# Antibody mutations against a NIPSNAP family protein

The target is a NIPSNAP family protein from Bowmanella denitrificans.

Target sequence: MTITCFIRYRLDPAKLDSFRLYAQNWAQIIPACGGQLVGYFLPYEGCNVEGFGLISFASLAEYEAYRQRLKQDPAAKQNFKFAQQEGFILAEYRTFLEAEAQSYLSLVSAGQANDCRHL

Starting antibody Fv, with heavy chain (HC) and light chain (LC) each numbered sequentially: VH: EVQLVESGPSLVKPSQTLSLTCSVTGDSITSGYWNWIRKFPGNKLEFMGYINPFGYTYYKPSLKSRISITRDTSKNQYFLQLNSVTAEDTATYYCARTSIRLTKSVTITSYWGQGTSVTVSS VL: DIQMTQTTSSLSASLGDGITISCRASQDIDDFLNWYQQKPDGTVKLLIYYASRLESGVPSRFSGSGSGTDYSLTISNLEQEDIATYFCQQYDTASQTFGGGTKLEIK

Backbone model:
């Protein structure tokens, strides 16, 4: 079973360049701490104050272990400090979701035939 | 290599504005954090503020009402303005670049100019 | 602001000795601490960042240690070129602060 941590960020729209750098930094840090980074998403069209980060885990227990590794990781601590000092994140909300296995592309290997015979 | 050179007046009268320029060679002004730091008589160092890669500034709270840091990316220079100076602003002023990379681990570099002496006196 | 205290303002030592310079923060700074060297000619160099990591090109006889509020710079096998003033700096807050400095002299 795959659990996805869905993070919604409320952002300062004057500082989106800083949030982009924040997201780029996570690309190496999160996997090194045991999280499966799905991606970071920045405002593009419409709403200009919301960003998202999605990280998958095998379980909530794995998420808890990951959080402990982040708290001790020097690069993670520096990226959190960067966000705190620059002030581009105004609020952060987390929701934990179950990934539906057949729609989650990283769970469906390339080259495996999908069986649709019941249609 | 990155080089930073401070320039400006060596003498400023009380109540006037101190204006300094940092000229940068060997790297773009948009590639790091560009600081102003001063050293008082008696060798005490004070961080004053910075301008970040995106042009956003941070000012030490005690200076916030009097300080401005700006840049000119076409000339690869950044500037300090300190308003309403007093004799207590007499110091050696340094510009300094700090860069932080988080690719695999934390790596920090810091390059300082040689400093420029400024006296505030009537 | 976080106060950074270097209780020893001046040290004298002989070539080849080891010395330790202390730095204390008024609150936990979570290893966000730099050490700088200022030579007599005014040149400033970063030696140590994140409490214990050597900057590129810094000799391995320099080392940093400590955590929380208490940090140290150790210089082993002192050389003539180590004559300088050494400053700690916290960067846990955006309002960064420096210690008062420790002047090293070689006798």
């Amino acid at each position: 079973m795959t659990i996805t941590c869905f993070i919604r960020y409320r952002l300062d729209p004057a500082k989106l360049d800083s949030f982009r750098l924040y997201a780029q930094n996570w690309a190496q840090i999160i996997p090194a701490c045991g999280g499966q980074l799905v991606g970071y998403f920045l405002p593009y069209e419409g709403c200009n104050v919301e960003g998202f980060g999605l990280i998958s885990f095998a379980s909530l227990a794995e998420y808890e272990a990951y959080r402990q590794r982040l708290k001790q990781d020097p690069a993670a601590k520096q990226n959190f400090k960067f966000a705190q000092q620059e002030g581009f994140i105004l609020a952060e909300y987390r929701t934990f979701l179950e990934a539906e296995a057949q729609s989650y592309l990283s769970l469906v290997s390339a080259g495996q035939a999908n069986d649709c015979r019941h249609l | 290599e990155v080089q930073l050179v401070e320039s400006g007046p060596s003498l400023v009268k009380p109540s006037q504005t101190l204006s300094l320029t940092c000229s940068v060679t060997g790297d773009s002004i948009t590639s790091g954090y560009w600081n102003w730091i001063r050293k008082f008589p008696g060798n005490k160092l004070e961080f004053m503020g910075y301008i970040n890669p995106f042009g956003y500034t941070y000012y030490k709270p005690s200076l916030k009402s009097r300080i401005s840091i700006t840049r000119d990316t076409s000339k690869n220079q950044y500037f300090l303005q300190l308003n309403s100076v007093t004799a207590e602003d007499t110091a050696t002023y340094y510009c300094a670049r700090t860069s932080i990379r988080l690719t695999k681990s934390v790596t920090i570099t810091s390059y300082w100019g040689q400093g420029t002496s400024v006296t505030v006196s009537s | 602001d976080i106060q950074m205290t270097q209780t020893t303002s001046s040290l004298s030592a002989s070539l080849g000795d080891g010395i330790t310079i202390s730095c204390r923060a008024s609150q936990d700074i979570d290893d966000f601490l730099n050490w700088y060297q200022q030579k007599p000619d005014g040149t400033v160099k970063l030696l140590i960042y994140y409490a214990s990591r050597l900057e590129s090109g810094v000799p391995s006889r320099f080392s940093g240690s400590g955590s929380g509020t208490d940090y140290s710079l150790t210089i082993s096998n002192l050389e003539q070129e180590d004559i300088a003033t050494y400053f700690c700096q916290q960067y846990d807050t955006a309002s960064q602060t420096f210690g008062g400095g420790t002047k090293l002299e070689i006798k």

Every structure and effect described here comes from computational prediction, and none has been measured.

## Contacts along the Gln78 to Glu86 stretch

Candidate 1, HC Tyr33Asp/HC Leu102Ile/LC Asp92Leu, has far lower predicted affinity than the starting design, our initial baseline. No reliable pose emerges. In the baseline, HC Tyr33 hydrogen-bonds to target Glu86, HC Leu102 rests against target Asn25, Gln78 and Asn79, and LC Asp92 forms a salt bridge with target Lys81. Placing an acid near Glu86 and removing the one beside Lys81 could both be costly.

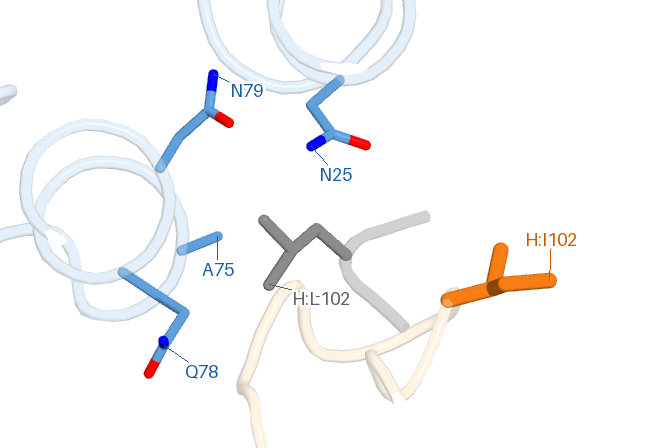
HC Leu102Ile overlaid on the baseline pose near target Asn25, Ala75, Gln78 and Asn79, with the old side chain gray, the new one orange and target residues blue. The close-ups each come from a single predicted structure, whose polar contacts are dashed; the description keeps to bonds found in a majority of the models.

Candidate 2 is LC Gln96Arg, and predicted affinity is higher. The glutamine in CDR-L3 has no persistent contact, whereas arginine hydrogen-bonds to target Gln85. Its longer reach probably explains the gain, even though LC Asp92 loses its backbone hydrogen bond to target Lys81. This becomes the baseline.

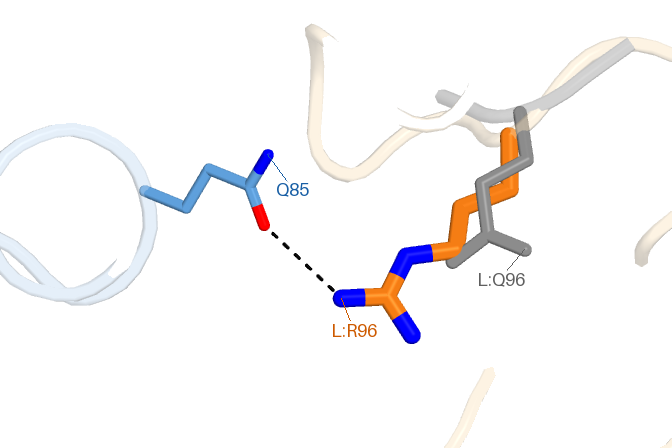
LC Gln96Arg with target Gln85.

With HC Tyr50Lys/HC Leu102Tyr/LC Tyr50Trp, candidate 3 has much lower predicted affinity. HC Tyr102 extends to target Ile29 and Ala75, but HC Lys50 only grazes target Gln85, and both HC position 50 and HC Tyr33 lose their hydrogen bonds to target Glu86. LC Trp50 lies against target Pro74 and Lys77 without the tyrosine's bond to Lys77. The extra packing apparently cannot offset these polar losses.

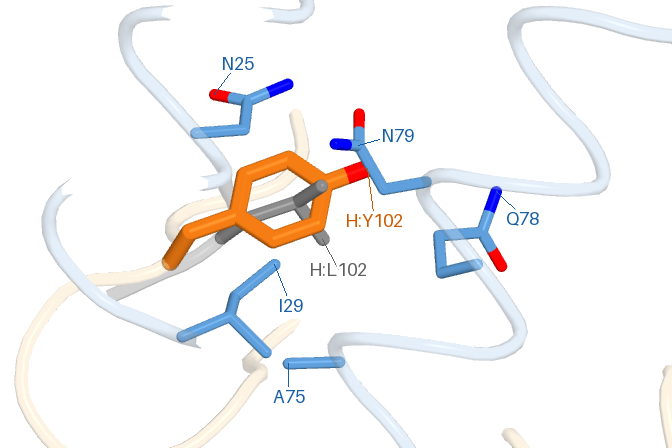
HC Leu102Tyr among target Asn25, Ile29, Ala75, Gln78 and Asn79.

Candidate 4, HC Tyr50Trp, leaves predicted affinity about the same. Tryptophan packs against target Glu86 instead of hydrogen-bonding to it, and HC Asn52 also loses its bond to that residue. The broader ring may compensate. The baseline keeps tyrosine.

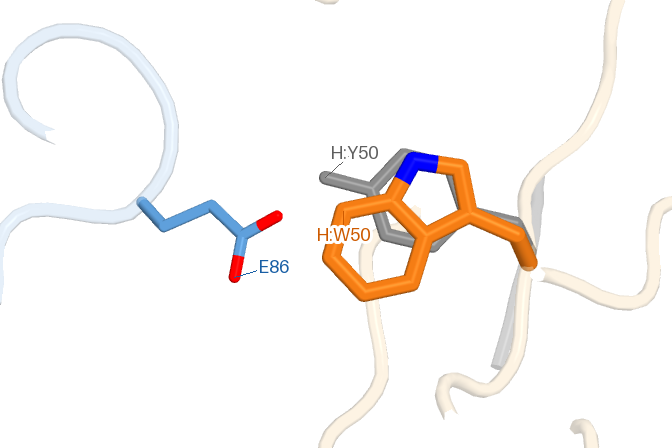
HC Tyr50Trp beside target Glu86.

## The heavy-chain loops and the Pro74 to Lys81 surface

For candidate 5, HC Leu102Glu/LC Phe32Met/LC Arg53Gln, predicted affinity is far lower. The complex has no dependable pose. In the baseline, LC Phe32 covers target Lys77, Gln78 and Lys81, and LC Arg53 leans on target Pro74. Losing the flat ring may hurt, as may burying a charge where HC Leu102 meets uncharged residues.

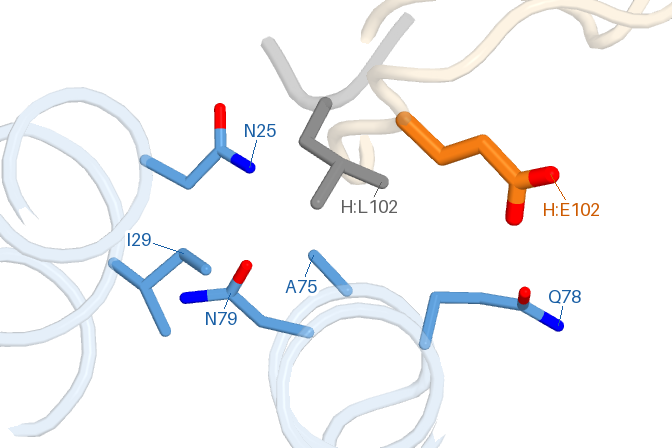
HC Leu102Glu near target Asn25, Ile29, Ala75, Gln78 and Asn79.

HC Ser99Ala, candidate 6, makes little difference to predicted affinity. Neither side chain at this CDR-H3 position keeps contact with the target, so the hydroxyl seems dispensable. HC Tyr50 gains packing against target Glu86, but the mutation is not retained.

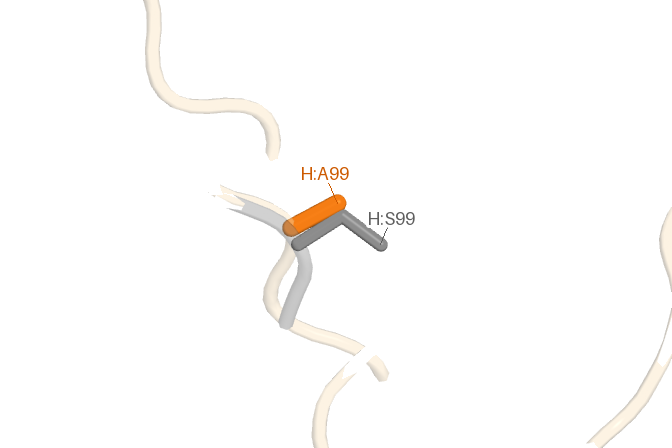
HC Ser99Ala, with no target residue close enough to draw.

Candidate 7 combines HC Tyr56Arg/LC Tyr91Phe/LC Arg96Gln, and predicted affinity is much lower. HC Arg56 trades the tyrosine's hydrogen bond to the target Ala14 backbone for a salt bridge to target Asp17 and a bond to Ser18. LC Phe91 settles against target Gln78, while LC positions 91, 92 and 96 all lose their hydrogen bonds to target Gln85. That loss plausibly outweighs the new charge pair.

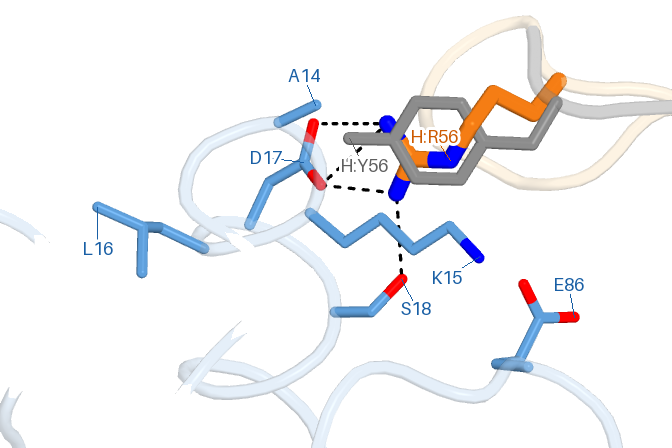
HC Tyr56Arg with target Ala14, Lys15, Leu16, Asp17, Ser18 and Glu86.

## The light-chain loops and the Glu86 site

In candidate 8, HC Asn52Leu/LC Arg53His/LC Asp92Tyr gives far lower predicted affinity. HC Leu52 cannot reproduce the asparagine's hydrogen bond to target Glu86, LC His53 loses touch with target Pro74, and LC Tyr92 packs against target Lys81 with no salt bridge. The pose also shifts, separating HC Phe54 from target Leu21, HC Tyr56 from target Ala14, and HC Ile100 from target Gln78.

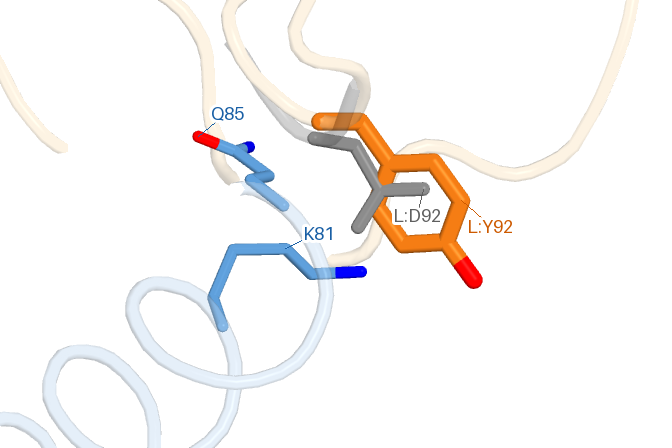
LC Asp92Tyr with target Lys81 and Gln85.

Candidate 9, HC Phe54Tyr/LC Phe32Tyr/LC Tyr91Ile, is predicted to have much lower affinity. Its placement on the target is uncertain. Baseline HC Phe54 lies across target Asp17, Ser18 and Leu21, and the LC Tyr91 backbone bonds to target Gln85. Added hydroxyls might crowd the two phenylalanine sites, or branched isoleucine might distort CDR-L3, but these possibilities cannot be separated.

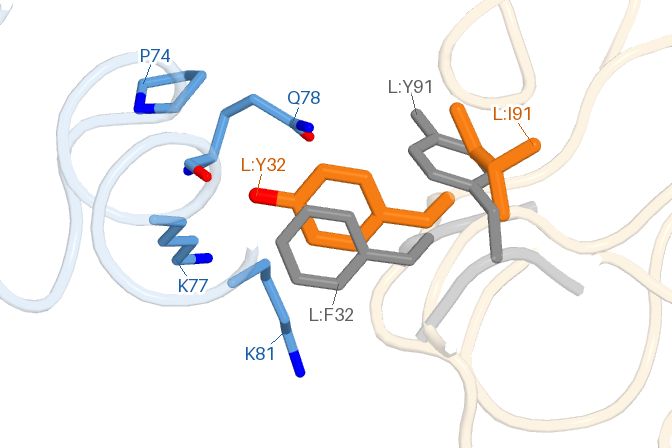
LC Phe32Tyr and LC Tyr91Ile near target Pro74, Lys77, Gln78 and Lys81.

Candidate 10 carries only LC Asp92Met, and its predicted affinity is lower. Methionine preserves the backbone hydrogen bond to target Gln85 but replaces the salt bridge to target Lys81 with packing. This suggests that the negative charge is worth more here than nonpolar contact.

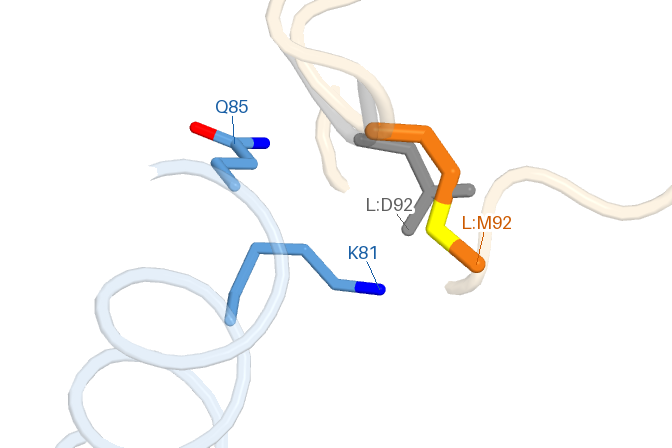
LC Asp92Met beside target Lys81 and Gln85.

HC Tyr33Val/HC Tyr50Arg/LC Arg96Glu gives candidate 11 lower predicted affinity. Both tyrosine hydrogen bonds to target Glu86 disappear: HC Val33 makes no lasting contact, and HC Arg50 merely brushes target Gln85. LC positions 91 and 96 also lose their bonds to Gln85. Like lysine at HC position 50, arginine does not pair with Glu86, so opposite charge alone seems insufficient.

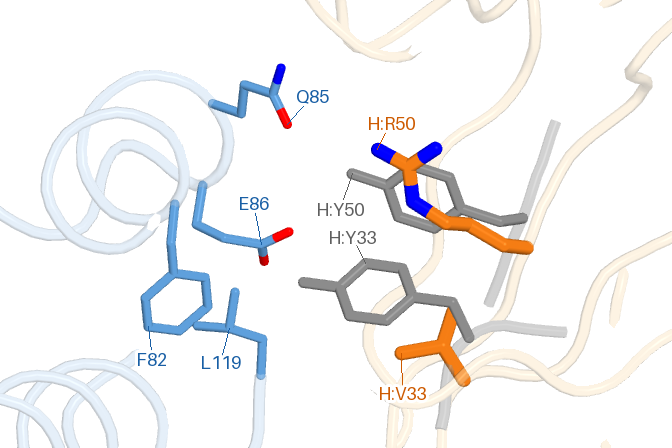
HC Tyr33Val and HC Tyr50Arg near target Phe82, Gln85, Glu86 and Leu119.

## Packing sites and CDR-L3

Candidate 12, HC Phe54Asn/HC Leu102Glu/LC Asp92Asn, shows far lower predicted affinity. No trustworthy pose is found. Polar groups replace the nonpolar side chains that meet target Leu21 and Asn25, and the partner of target Lys81 loses its charge. Any of these could contribute.

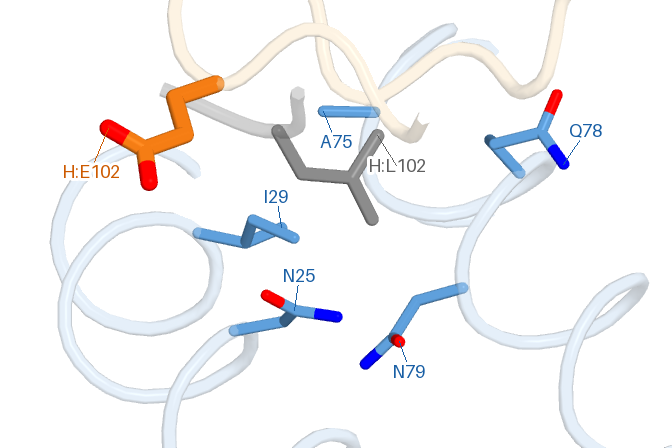
HC Leu102Glu overlaid on the baseline pose near target Asn25, Ile29, Ala75, Gln78 and Asn79.

For candidate 13, LC Arg53Tyr/LC Tyr91Phe/LC Arg96Gln, predicted affinity is much lower. The binding geometry is unresolved. The mutations alter the residue against target Pro74 and remove the arginine that reaches target Gln85. Candidate 2 suggests that the latter accounts for part of the loss.

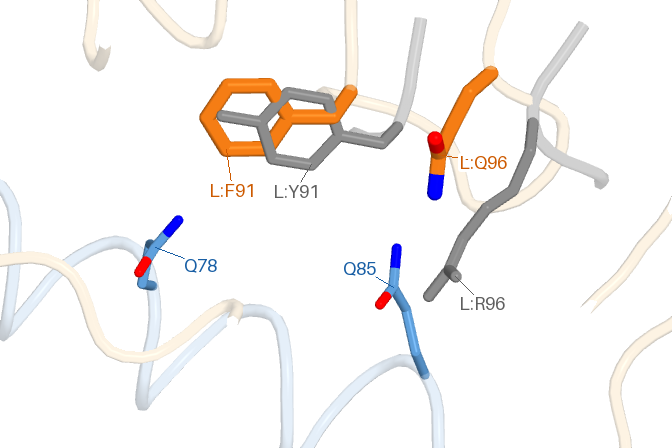
LC Tyr91Phe and LC Arg96Gln near target Gln78 and Gln85.

Candidate 14 introduces HC Tyr33Arg/LC Asp31Glu/LC Thr93Leu, with far lower predicted affinity. It yields no convincing pose. In the baseline, LC Asp31 has no regular contact and LC Thr93 only skims target Gln85. HC Tyr33 both packs against and hydrogen-bonds to target Glu86, making its replacement the likeliest cause.

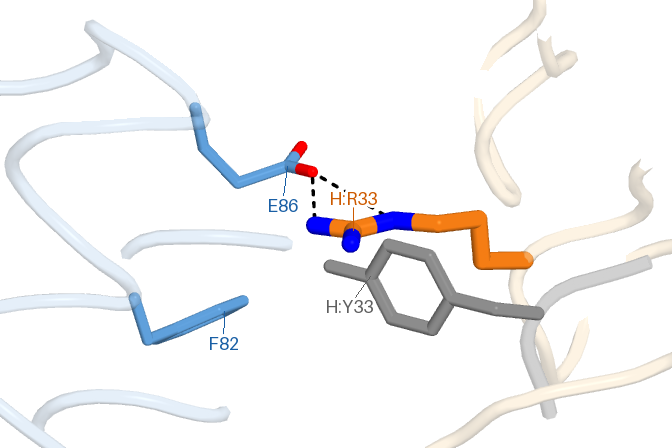
HC Tyr33Arg near target Phe82 and Glu86.

With HC Phe54His/LC Phe32Asp/LC Arg96Tyr, candidate 15 is predicted to have much lower affinity. Its pose is unreliable. Histidine offers a smaller, more polar ring to target Leu21, and aspartate probably cannot cover the stems of target Lys77 and Lys81 as phenylalanine does. The arginine partner of target Gln85 is also gone.

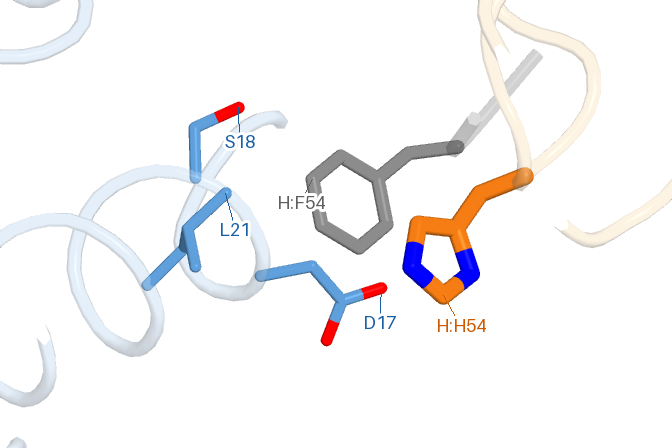
HC Phe54His overlaid on the baseline pose near target Asp17, Ser18 and Leu21.

Candidate 16 is HC Arg101Asn/LC Tyr91Phe/LC Ser95Leu, and predicted affinity is higher. LC Phe91 keeps the backbone hydrogen bond to target Gln85, which needs no side-chain hydroxyl. HC position 101 and LC position 95 make no persistent contact before or after. The contacts do not explain the gain, and no single mutation can be credited. All three enter the baseline.

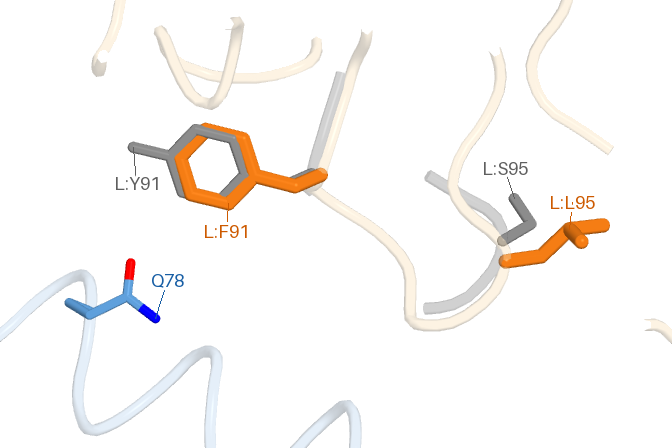
LC Tyr91Phe and LC Ser95Leu with target Gln78.

## The interface as a whole

Candidate 16 is the best design overall, with a confidently modelled interface and much higher predicted affinity than the start. It carries HC Arg101Asn/LC Tyr91Phe/LC Ser95Leu/LC Gln96Arg.

Final sequence: VH: EVQLVESGPSLVKPSQTLSLTCSVTGDSITSGYWNWIRKFPGNKLEFMGYINPFGYTYYKPSLKSRISITRDTSKNQYFLQLNSVTAEDTATYYCARTSINLTKSVTITSYWGQGTSVTVSS VL: DIQMTQTTSSLSASLGDGITISCRASQDIDDFLNWYQQKPDGTVKLLIYYASRLESGVPSRFSGSGSGTDYSLTISNLEQEDIATYFCQQFDTALRTFGGGTKLEIK

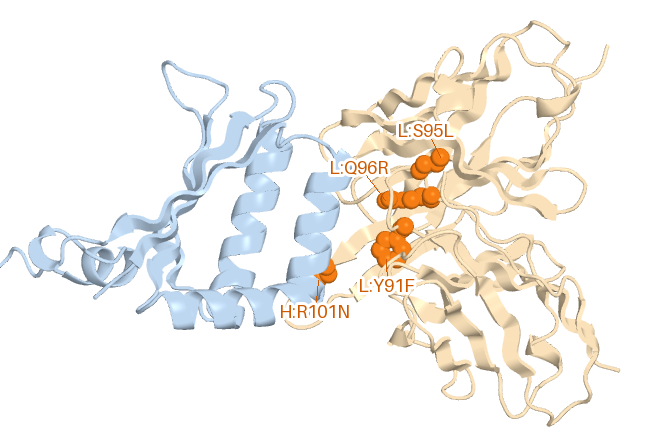
The final complex, with the target pale blue, the antibody pale orange and side chains that differ from the start as orange spheres.

The predictions favor polar partners for the target's helical Lys81, Gln85 and Glu86. The clearest evidence, from single mutations, supports an acid at LC position 92 for Lys81 and arginine at LC position 96 for Gln85, which also bonds to the backbone of LC positions 91 and 92. Glu86 is served by HC Tyr33, Tyr50 and Asn52, with tryptophan tolerated at HC position 50.

Around these sites, the favored designs keep nonpolar packing: HC Phe54 on target Leu21, HC Leu102 near target Asn25 and Gln78, and LC Phe32 across target Lys77 to Lys81. They also retain HC Tyr56 at the target's Ala14 loop and the salt bridge from LC Asp30 to target Lys77.

The predictions argue against neutralizing LC Asp92 or giving up LC Arg96. More tentatively, since these changes only appear in combinations, they disfavor charged replacements for the tyrosines around Glu86 and more polar side chains at HC Phe54, HC Leu102 or LC Phe32.